This site asks a binder to cover nonpolar side chains on helices and strands while also satisfying the charged groups and exposed backbone beside them. The target is an oxidoreductase FAD/NAD(P)-binding domain-containing protein from a Methylobacterium species, and the binder is a 76-residue helical minibinder. All structures and binding effects described here are computed, not measured.

Target sequence: MHDHATPGTVLRVAPPAGDFFLDKGRISPVALVSGGVGLTPMMSMLGAIASESPGRPTWYVHGTRNGRVHAMRRELADAGNALSDLRTRTFYAAPDVGDRLGMDYDEEGVVTVGWLIANTPHAEVTYYLCGSTPFLASLAGGLHRAGIPVEQVRFEFFGPTLELEELKPEPALAA

Starting binder: PSEEELREMRREHYREIFEELMEMAEEIEEEVDEEKREIIRKEKESAPERFEEALEKNEAREFPKDFFEMLILLAN

Here is the predicted structure of the unmutated complex.
Amino acid sequence: MHDHATPGTVLRVAPPAGDFFLDKGRISPVALVSGGVGLTPMMSMLGAIASESPGRPTWYVHGTRNGRVHAMRRELADAGNALSDLRTRTFYAAPDVGDRLGMDYDEEGVVTVGWLIANTPHAEVTYYLCGSTPFLASLAGGLHRAGIPVEQVRFEFFGPTLELEELKPEPALAA
Amino acid sequence: PSEEELREMRREHYREIFEELMEMAEEIEEEVDEEKREIIRKEKESAPERFEEALEKNEAREFPKDFFEMLILLAN
């Protein structure tokens, strides 16, 4: 691991910046954790899992404001039919009057490190995080503080630009 | 969008991220001990030039991610 951590030394042991994709051939658990529009690469990852390893233990955890901005529900439902070990959890930070607990979302609030540790196999899982800078700081920092090894946490900044679409997964989604 | 347009949008995206990270660095600097504060101060001084070099090489993504990770590890 590391024994004499300095800022420069710690940076060198961190995962490569280009590592926001599933490792081929691995079936260890994965947690796809997204905030807001950060869910887009998660749908691509779900498609890859459906294609390559549909039995892979998979958690899809998404936080958004409310139902008006809750995207890609049909795509997630389709993934649920294609994967045999998919667990989902959706958090609404500020549910609207028409949003129904248990039907549109599962919890009021935001995704927390405490929830992730309690509800995922944190000793074995790889966390894939995508969202705004504050979302990433809270979850990546919190997972590190809770003792999750840096190699179990992968992240990507998601903004309102089209640049994140260049992270698109392998075309195996068609299978 | 054209490939050139996507590349420029990518650069703008990471410029916005870099600005956010510089603000985050200032916040963390005030919350950590003096040893870590000095490390952050030195990184902040050189970061703009290093980021511009990364942009010139069409490597806009890697530096902000490394900078972010350094900040998170120092803060936690």

Every substitution is made in the binder. Each design is built on and compared with the baseline, the best design up to that point.

## Design 1

Methionine 9 goes to alanine, histidine 13 to tyrosine and leucine 73 to arginine. The old residues respectively graze target Thr161, rest on Gly159 and pack against His144. Predicted binding is much weaker. Tyr13 hydrogen-bonds to the target backbone, but the binder shifts and the His144 packing disappears. No single substitution can be blamed.

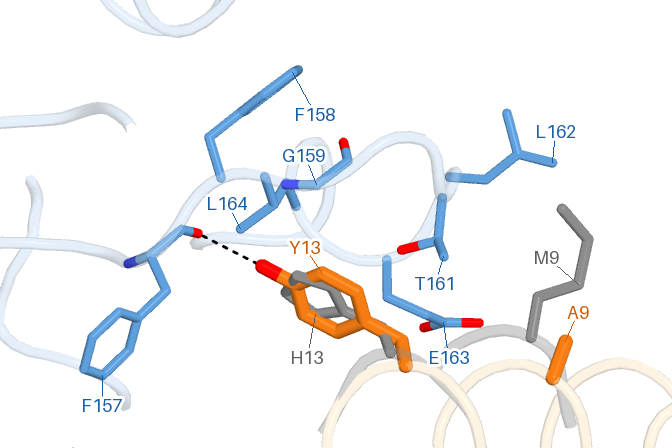
Histidine 13 to tyrosine and methionine 9 to alanine near target Phe157, Gly159 and Thr161, with old side chains gray, new ones orange and target residues blue. Only one of the repeated predictions is pictured each time, with dashes for its possible hydrogen bonds; the description keeps to bonds found in a majority of the models.

## Design 2

Glutamate 69, which brushes target Phe155, changes to leucine, and asparagine 76 to tryptophan. Asn76 touches target Gly141 and hydrogen-bonds to Arg145. Predicted affinity is lower. Trp76 lies against target His144 and Arg145 without that hydrogen bond, and Leu69 makes little contact, so the added nonpolar surface may not repay the lost polar interaction.

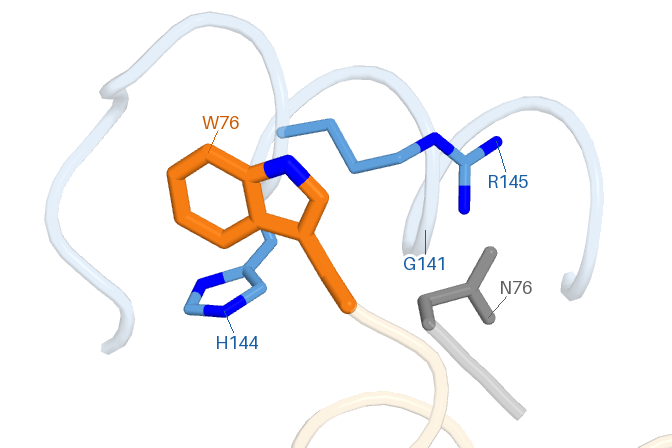
Asparagine 76 to tryptophan beside target Gly141, His144 and Arg145.

## Design 3

This design takes lysine 65 to leucine, phenylalanine 68 to proline and leucine 73 to arginine. Lys65 forms a salt bridge with target Glu156, Phe68 sits among target Leu136, Ala137, Phe155 and Phe157, and Leu73 meets His144. Predicted binding is far weaker, with no reliable pose. Leucine cannot form the salt bridge and proline tends to break helices; either could contribute.

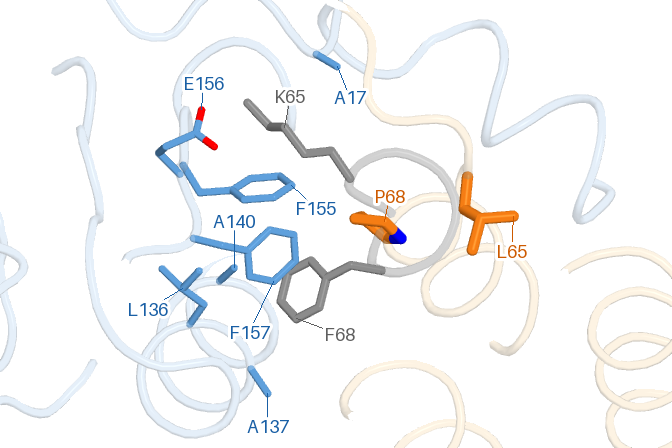
Lysine 65 to leucine and phenylalanine 68 to proline, overlaid on the baseline pose near target Phe155, Glu156 and Phe157.

## Design 4

Tyrosine 14, hydrogen-bonded to target Glu156, goes to glutamine, and phenylalanine 68, in its nonpolar patch, to lysine. The pair is predicted to weaken binding greatly. The binder's placement becomes uncertain, plausibly because a charge now faces hydrophobic side chains.

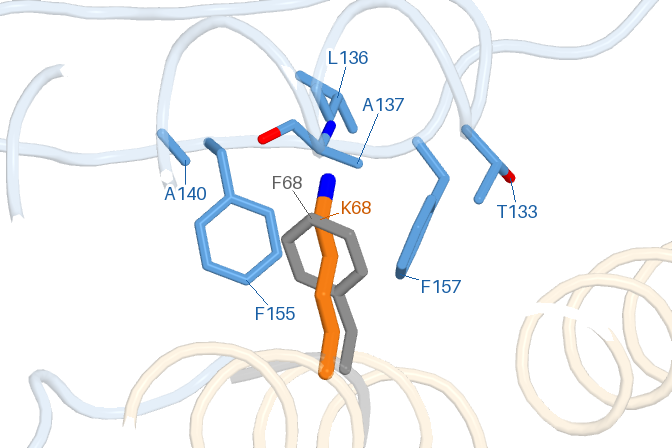
Phenylalanine 68 to lysine, overlaid on the baseline pose near target Leu136, Phe155 and Phe157.

## Design 5

The only substitution is phenylalanine 68 to asparagine, replacing the ring that bridges the target's helix and strand. Predicted affinity is much lower, again without a dependable pose. A small polar amide probably cannot cover this patch.

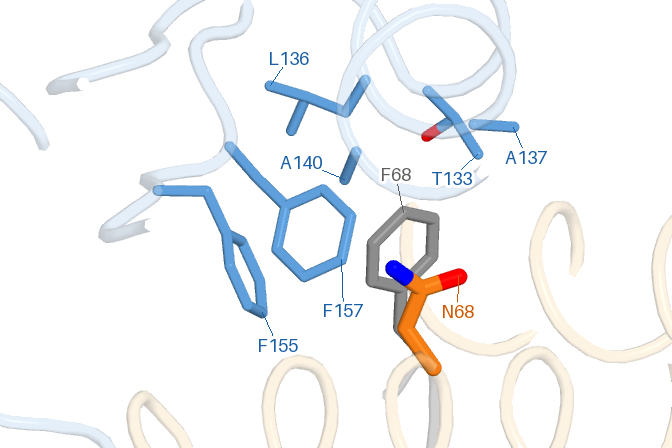
Phenylalanine 68 to asparagine, overlaid on the baseline pose near target Leu136, Ala137 and Phe157.

## Design 6

Histidine 13 changes to phenylalanine, glutamate 62 to glutamine and alanine 75 to serine. His13 rests on target Gly159, Glu62 skims Ala17, and Ala75 has no lasting contact. Predicted binding is stronger, and this becomes the baseline. In a shifted pose, Phe13 packs against target Phe157, Phe158 and Gly159, while binder Lys65 gains a salt bridge to target Asp19. Gln62 and Ser75 hardly engage, so aromatic packing is a likely, though not isolated, cause.

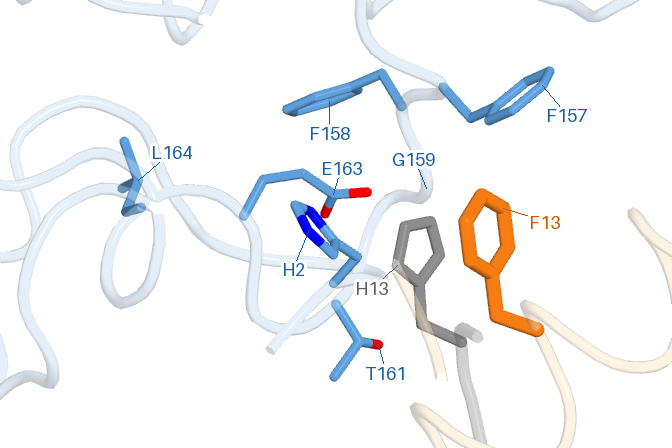
Histidine 13 to phenylalanine beside target Phe157, Phe158 and Gly159.

## Design 7

Phenylalanine 68, which here also reaches target Ala140, goes to valine. Predicted binding is much weaker, and no trustworthy pose emerges. Hydrophobicity alone seems insufficient, as valine is short and less suited to a helix.

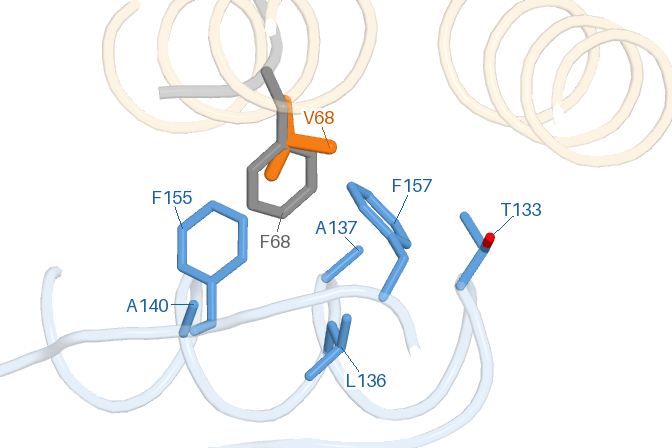
Phenylalanine 68 to valine near target Leu136, Ala140 and Phe155.

## Design 8

The substitutions are arginine 10 to glutamate, arginine 61 to phenylalanine and phenylalanine 68 to methionine. The arginines pair with target Glu166 and Glu156 respectively, and Phe68 covers the nonpolar patch. Predicted affinity is far lower, with placement unresolved. Losing both positive charges and the ring together obscures which matters most.

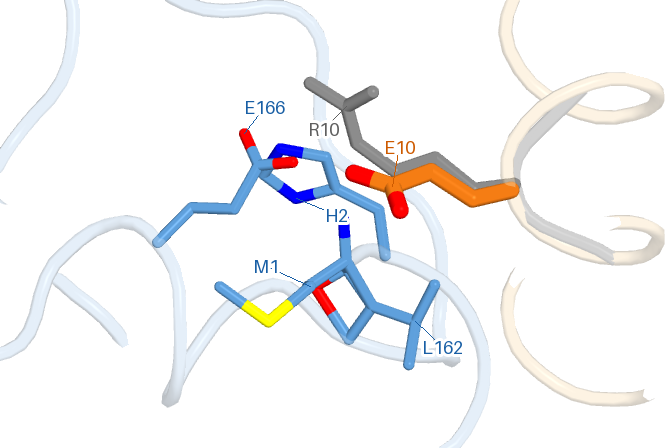
Arginine 10 to glutamate, overlaid on the baseline pose near target Leu162 and Glu166.

## Design 9

Phenylalanine 68 changes to isoleucine, and glutamate 69, loosely touching target His144, Val150 and Phe155, to asparagine. This is predicted to weaken binding sharply. The binder shifts and Asn69 meets target Phe155. Ile68 keeps target Ala137 and Phe155 but misses Leu136, Ala140 and Phe157, suggesting that it cannot span the patch.

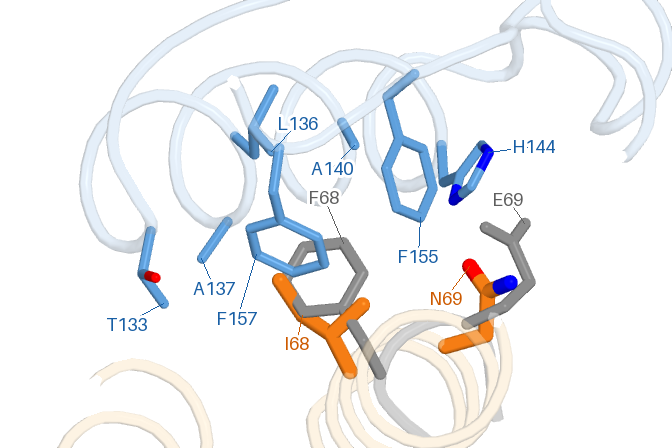
Phenylalanine 68 to isoleucine and glutamate 69 to asparagine near target Ala137, His144 and Phe155.

## Design 10

Methionine 24, in light contact with target Ala137, goes to isoleucine. Predicted binding is weaker. Ile24 only grazes target Thr133, and binder Arg10 loses its salt bridge as the pose moves. The branched side chain may fit less well, though the local contacts explain little.

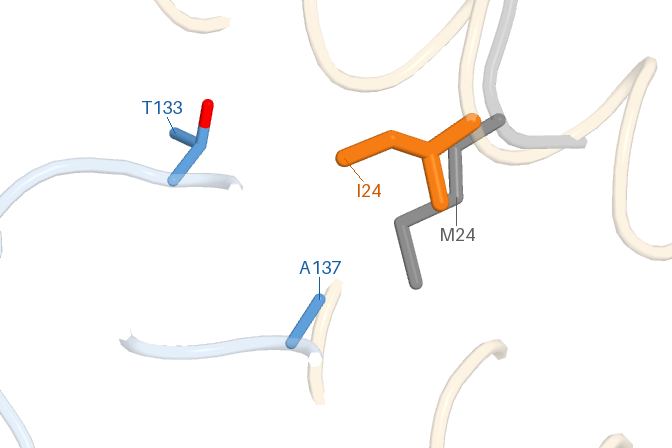
Methionine 24 to isoleucine beside target Thr133 and Ala137.

## Design 11

Here glutamate 20 goes to valine, arginine 61 to histidine and glutamate 69 to glutamine. Glu20 hydrogen-bonds to target Thr133, Arg61 engages Glu156 and the Ala17 backbone, and Glu69 lies lightly against Phe155 and its neighbors. Predicted affinity is much lower. Val20 merely packs on target Thr133, His61 trades the salt bridge for a hydrogen bond, and Gln69 stays marginal. The depleted polar contacts are a likely cause.

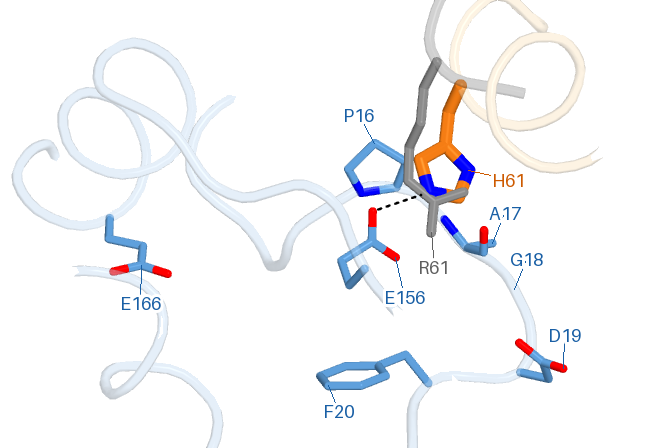
Arginine 61 to histidine near target Ala17 and Glu156.

## Design 12

Methionine 9 and arginine 10 both change to asparagine. Met9 packs against target Thr161, while Arg10 touches Leu162 and pairs with Glu166. Predicted binding is about the same, and the baseline stays. Both asparagines reach target Pro160 in a shifted pose, and hydrogen bonds from Asn10 to target Thr161 may offset the lost salt bridge.

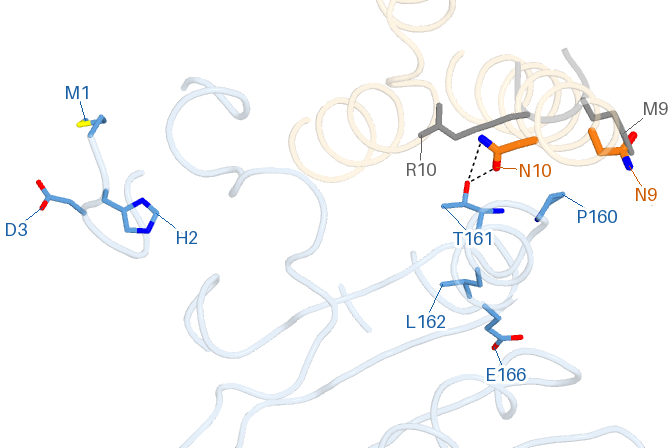
Methionine 9 and arginine 10 to asparagine near target Pro160, Thr161 and Glu166.

## Design 13

Isoleucine 17, against target Phe157, goes to valine, and glutamate 69, still loosely engaged around target Phe155, to glutamine. Predicted affinity is higher, making this the baseline. Val17 keeps its contact as the pose shifts. Gln69 hydrogen-bonds to the backbone of target Pro15 and Pro16 and packs against Ala17, Val150 and Phe155. An amide can donate hydrogen bonds where a carboxylate cannot, which may help. However, Gln69 forms no such bonds in design 11, so context appears to matter.

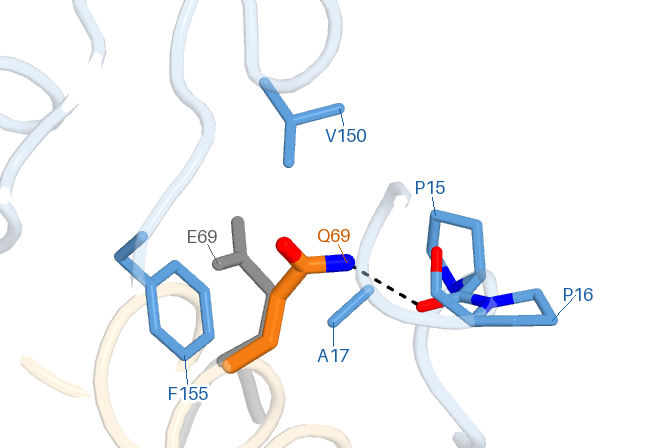
Glutamate 69 to glutamine near target Pro15, Pro16 and Phe155, with the old binder overlaid on the new pose.

## Design 14

Proline 64, just within reach of target Phe157, changes to valine. The substitution is predicted to strengthen binding and is carried into the baseline. Val64 packs against that ring, and binder Arg10 gains a salt bridge to target Glu165. Better nonpolar contact and a restored backbone NH in the helix may both contribute.

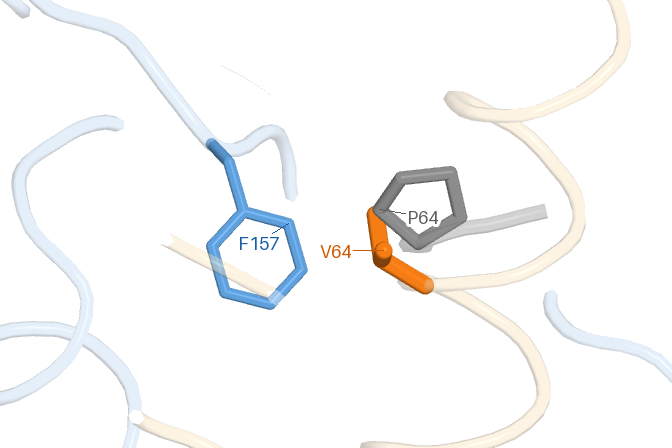
Proline 64 to valine beside target Phe157.

## Design 15

Leucine 21, which also packs against target Phe157, goes to glutamine. Predicted binding is far weaker. Gln21 scarcely reaches the ring, and the binder shifts, losing contacts with target Leu162 and Glu165. A polar amide probably disrupts the hydrophobic cluster around target Phe157.

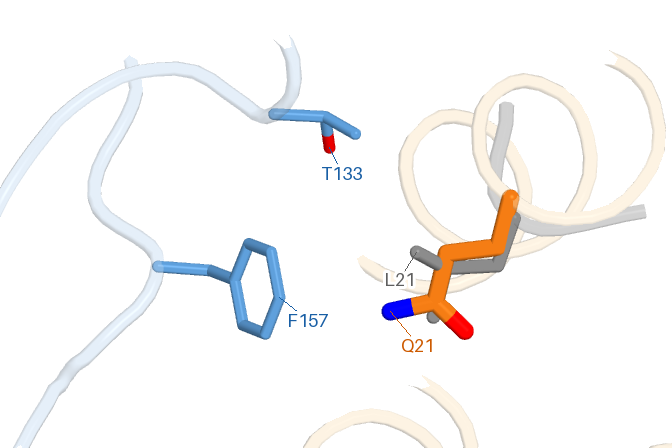
Leucine 21 to glutamine near target Thr133 and Phe157.

## Design 16

This design changes phenylalanine 13 to tyrosine, arginine 50 to glutamine and phenylalanine 68 to valine. Phe13 touches target Phe157, Phe158 and Leu162, Arg50 hydrogen-bonds to the Pro7 backbone, and Phe68 spans its patch. Predicted affinity is much lower. Tyr13 keeps similar packing, Gln50 disengages, and Val68 retains only target Phe155 and Phe157. Given design 7, the valine is the leading suspect.

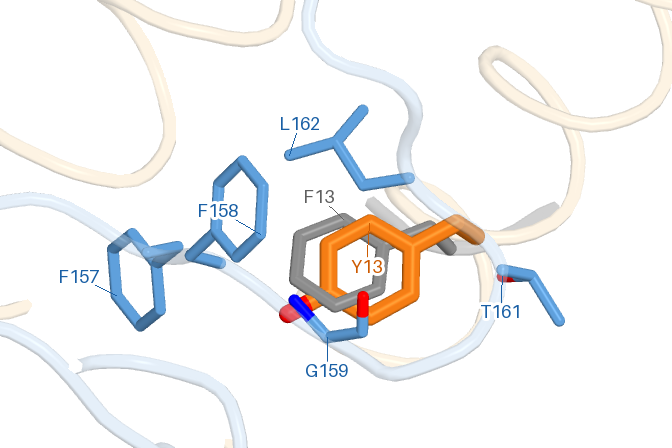
Phenylalanine 13 to tyrosine near target Phe157, Phe158 and Leu162.

## Design 17

Lysine 42, which brushes target His2, goes to leucine. Predicted binding is essentially unchanged, and the substitution is not kept. Leu42 makes no persistent contact, consistent with a peripheral position.

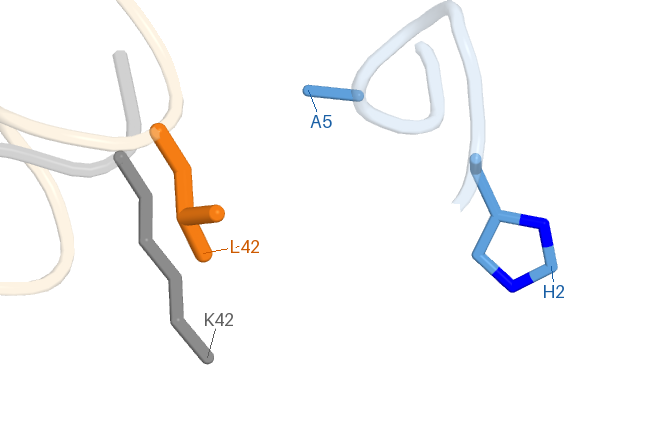
Lysine 42 to leucine near target His2 and Ala5.

## Design 18

Phenylalanine 13 changes to serine, tyrosine 14 to methionine and isoleucine 39 to methionine. Phe13 covers target Phe157, Phe158 and Leu162, Tyr14 skims Glu156 and Leu162, and Ile39 has no stable contact. The set is predicted to weaken binding greatly. Ser13 reaches only target Pro160, Met14 disengages, and Met39 finds target Val13. Lost aromatic packing probably contributes.

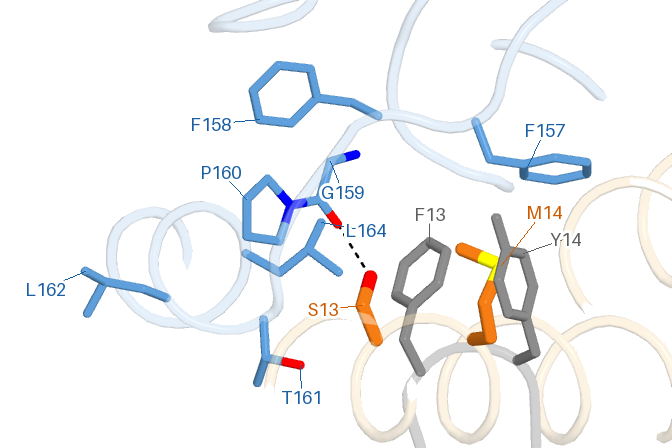
Phenylalanine 13 to serine and tyrosine 14 to methionine near target Phe157, Phe158 and Pro160.

## What the predictions favor

Design 14 is the best overall, with a confidently modelled interface and much stronger predicted binding than the start. It carries the new residues Phe13, Val17, Gln62, Val64, Gln69 and Ser75.

Final binder: PSEEELREMRREFYREVFEELMEMAEEIEEEVDEEKREIIRKEKESAPERFEEALEKNEARQFVKDFFQMLILLSN

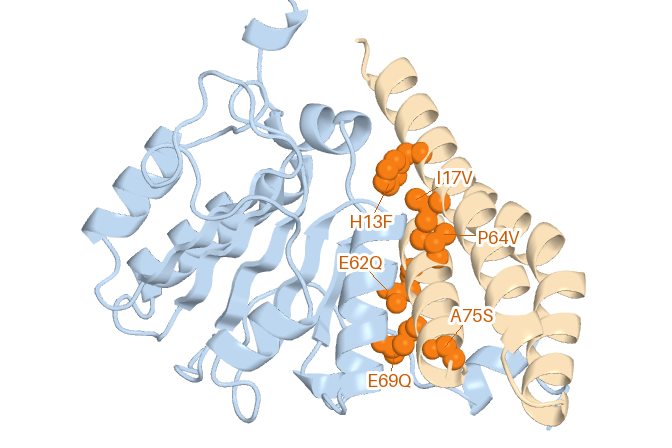
The final complex, with the target pale blue, the binder pale orange and side chains that differ from the start as orange spheres.

The predictions favor a nonpolar center. Binder Phe68 spans target Leu136, Ala137, Ala140, Phe155 and Phe157, and every design that replaces it fares far worse. Binder Phe13, Val17, Leu21 and Val64 surround target Phe157, with the clearest evidence for hydrophobic side chains at 21 and 64. Methionine is preferred to isoleucine at binder position 24.

Around this center, the models favor positive binder residues at 61 and 65 facing target Glu156, and glutamine at 69 reaching the backbone of target Pro15 and Pro16, although none is tested alone. Binder positions 9, 10 and 42 appear more tolerant. The changes to avoid are shrinking the ring at 68 and putting polar groups into the hydrophobic cluster.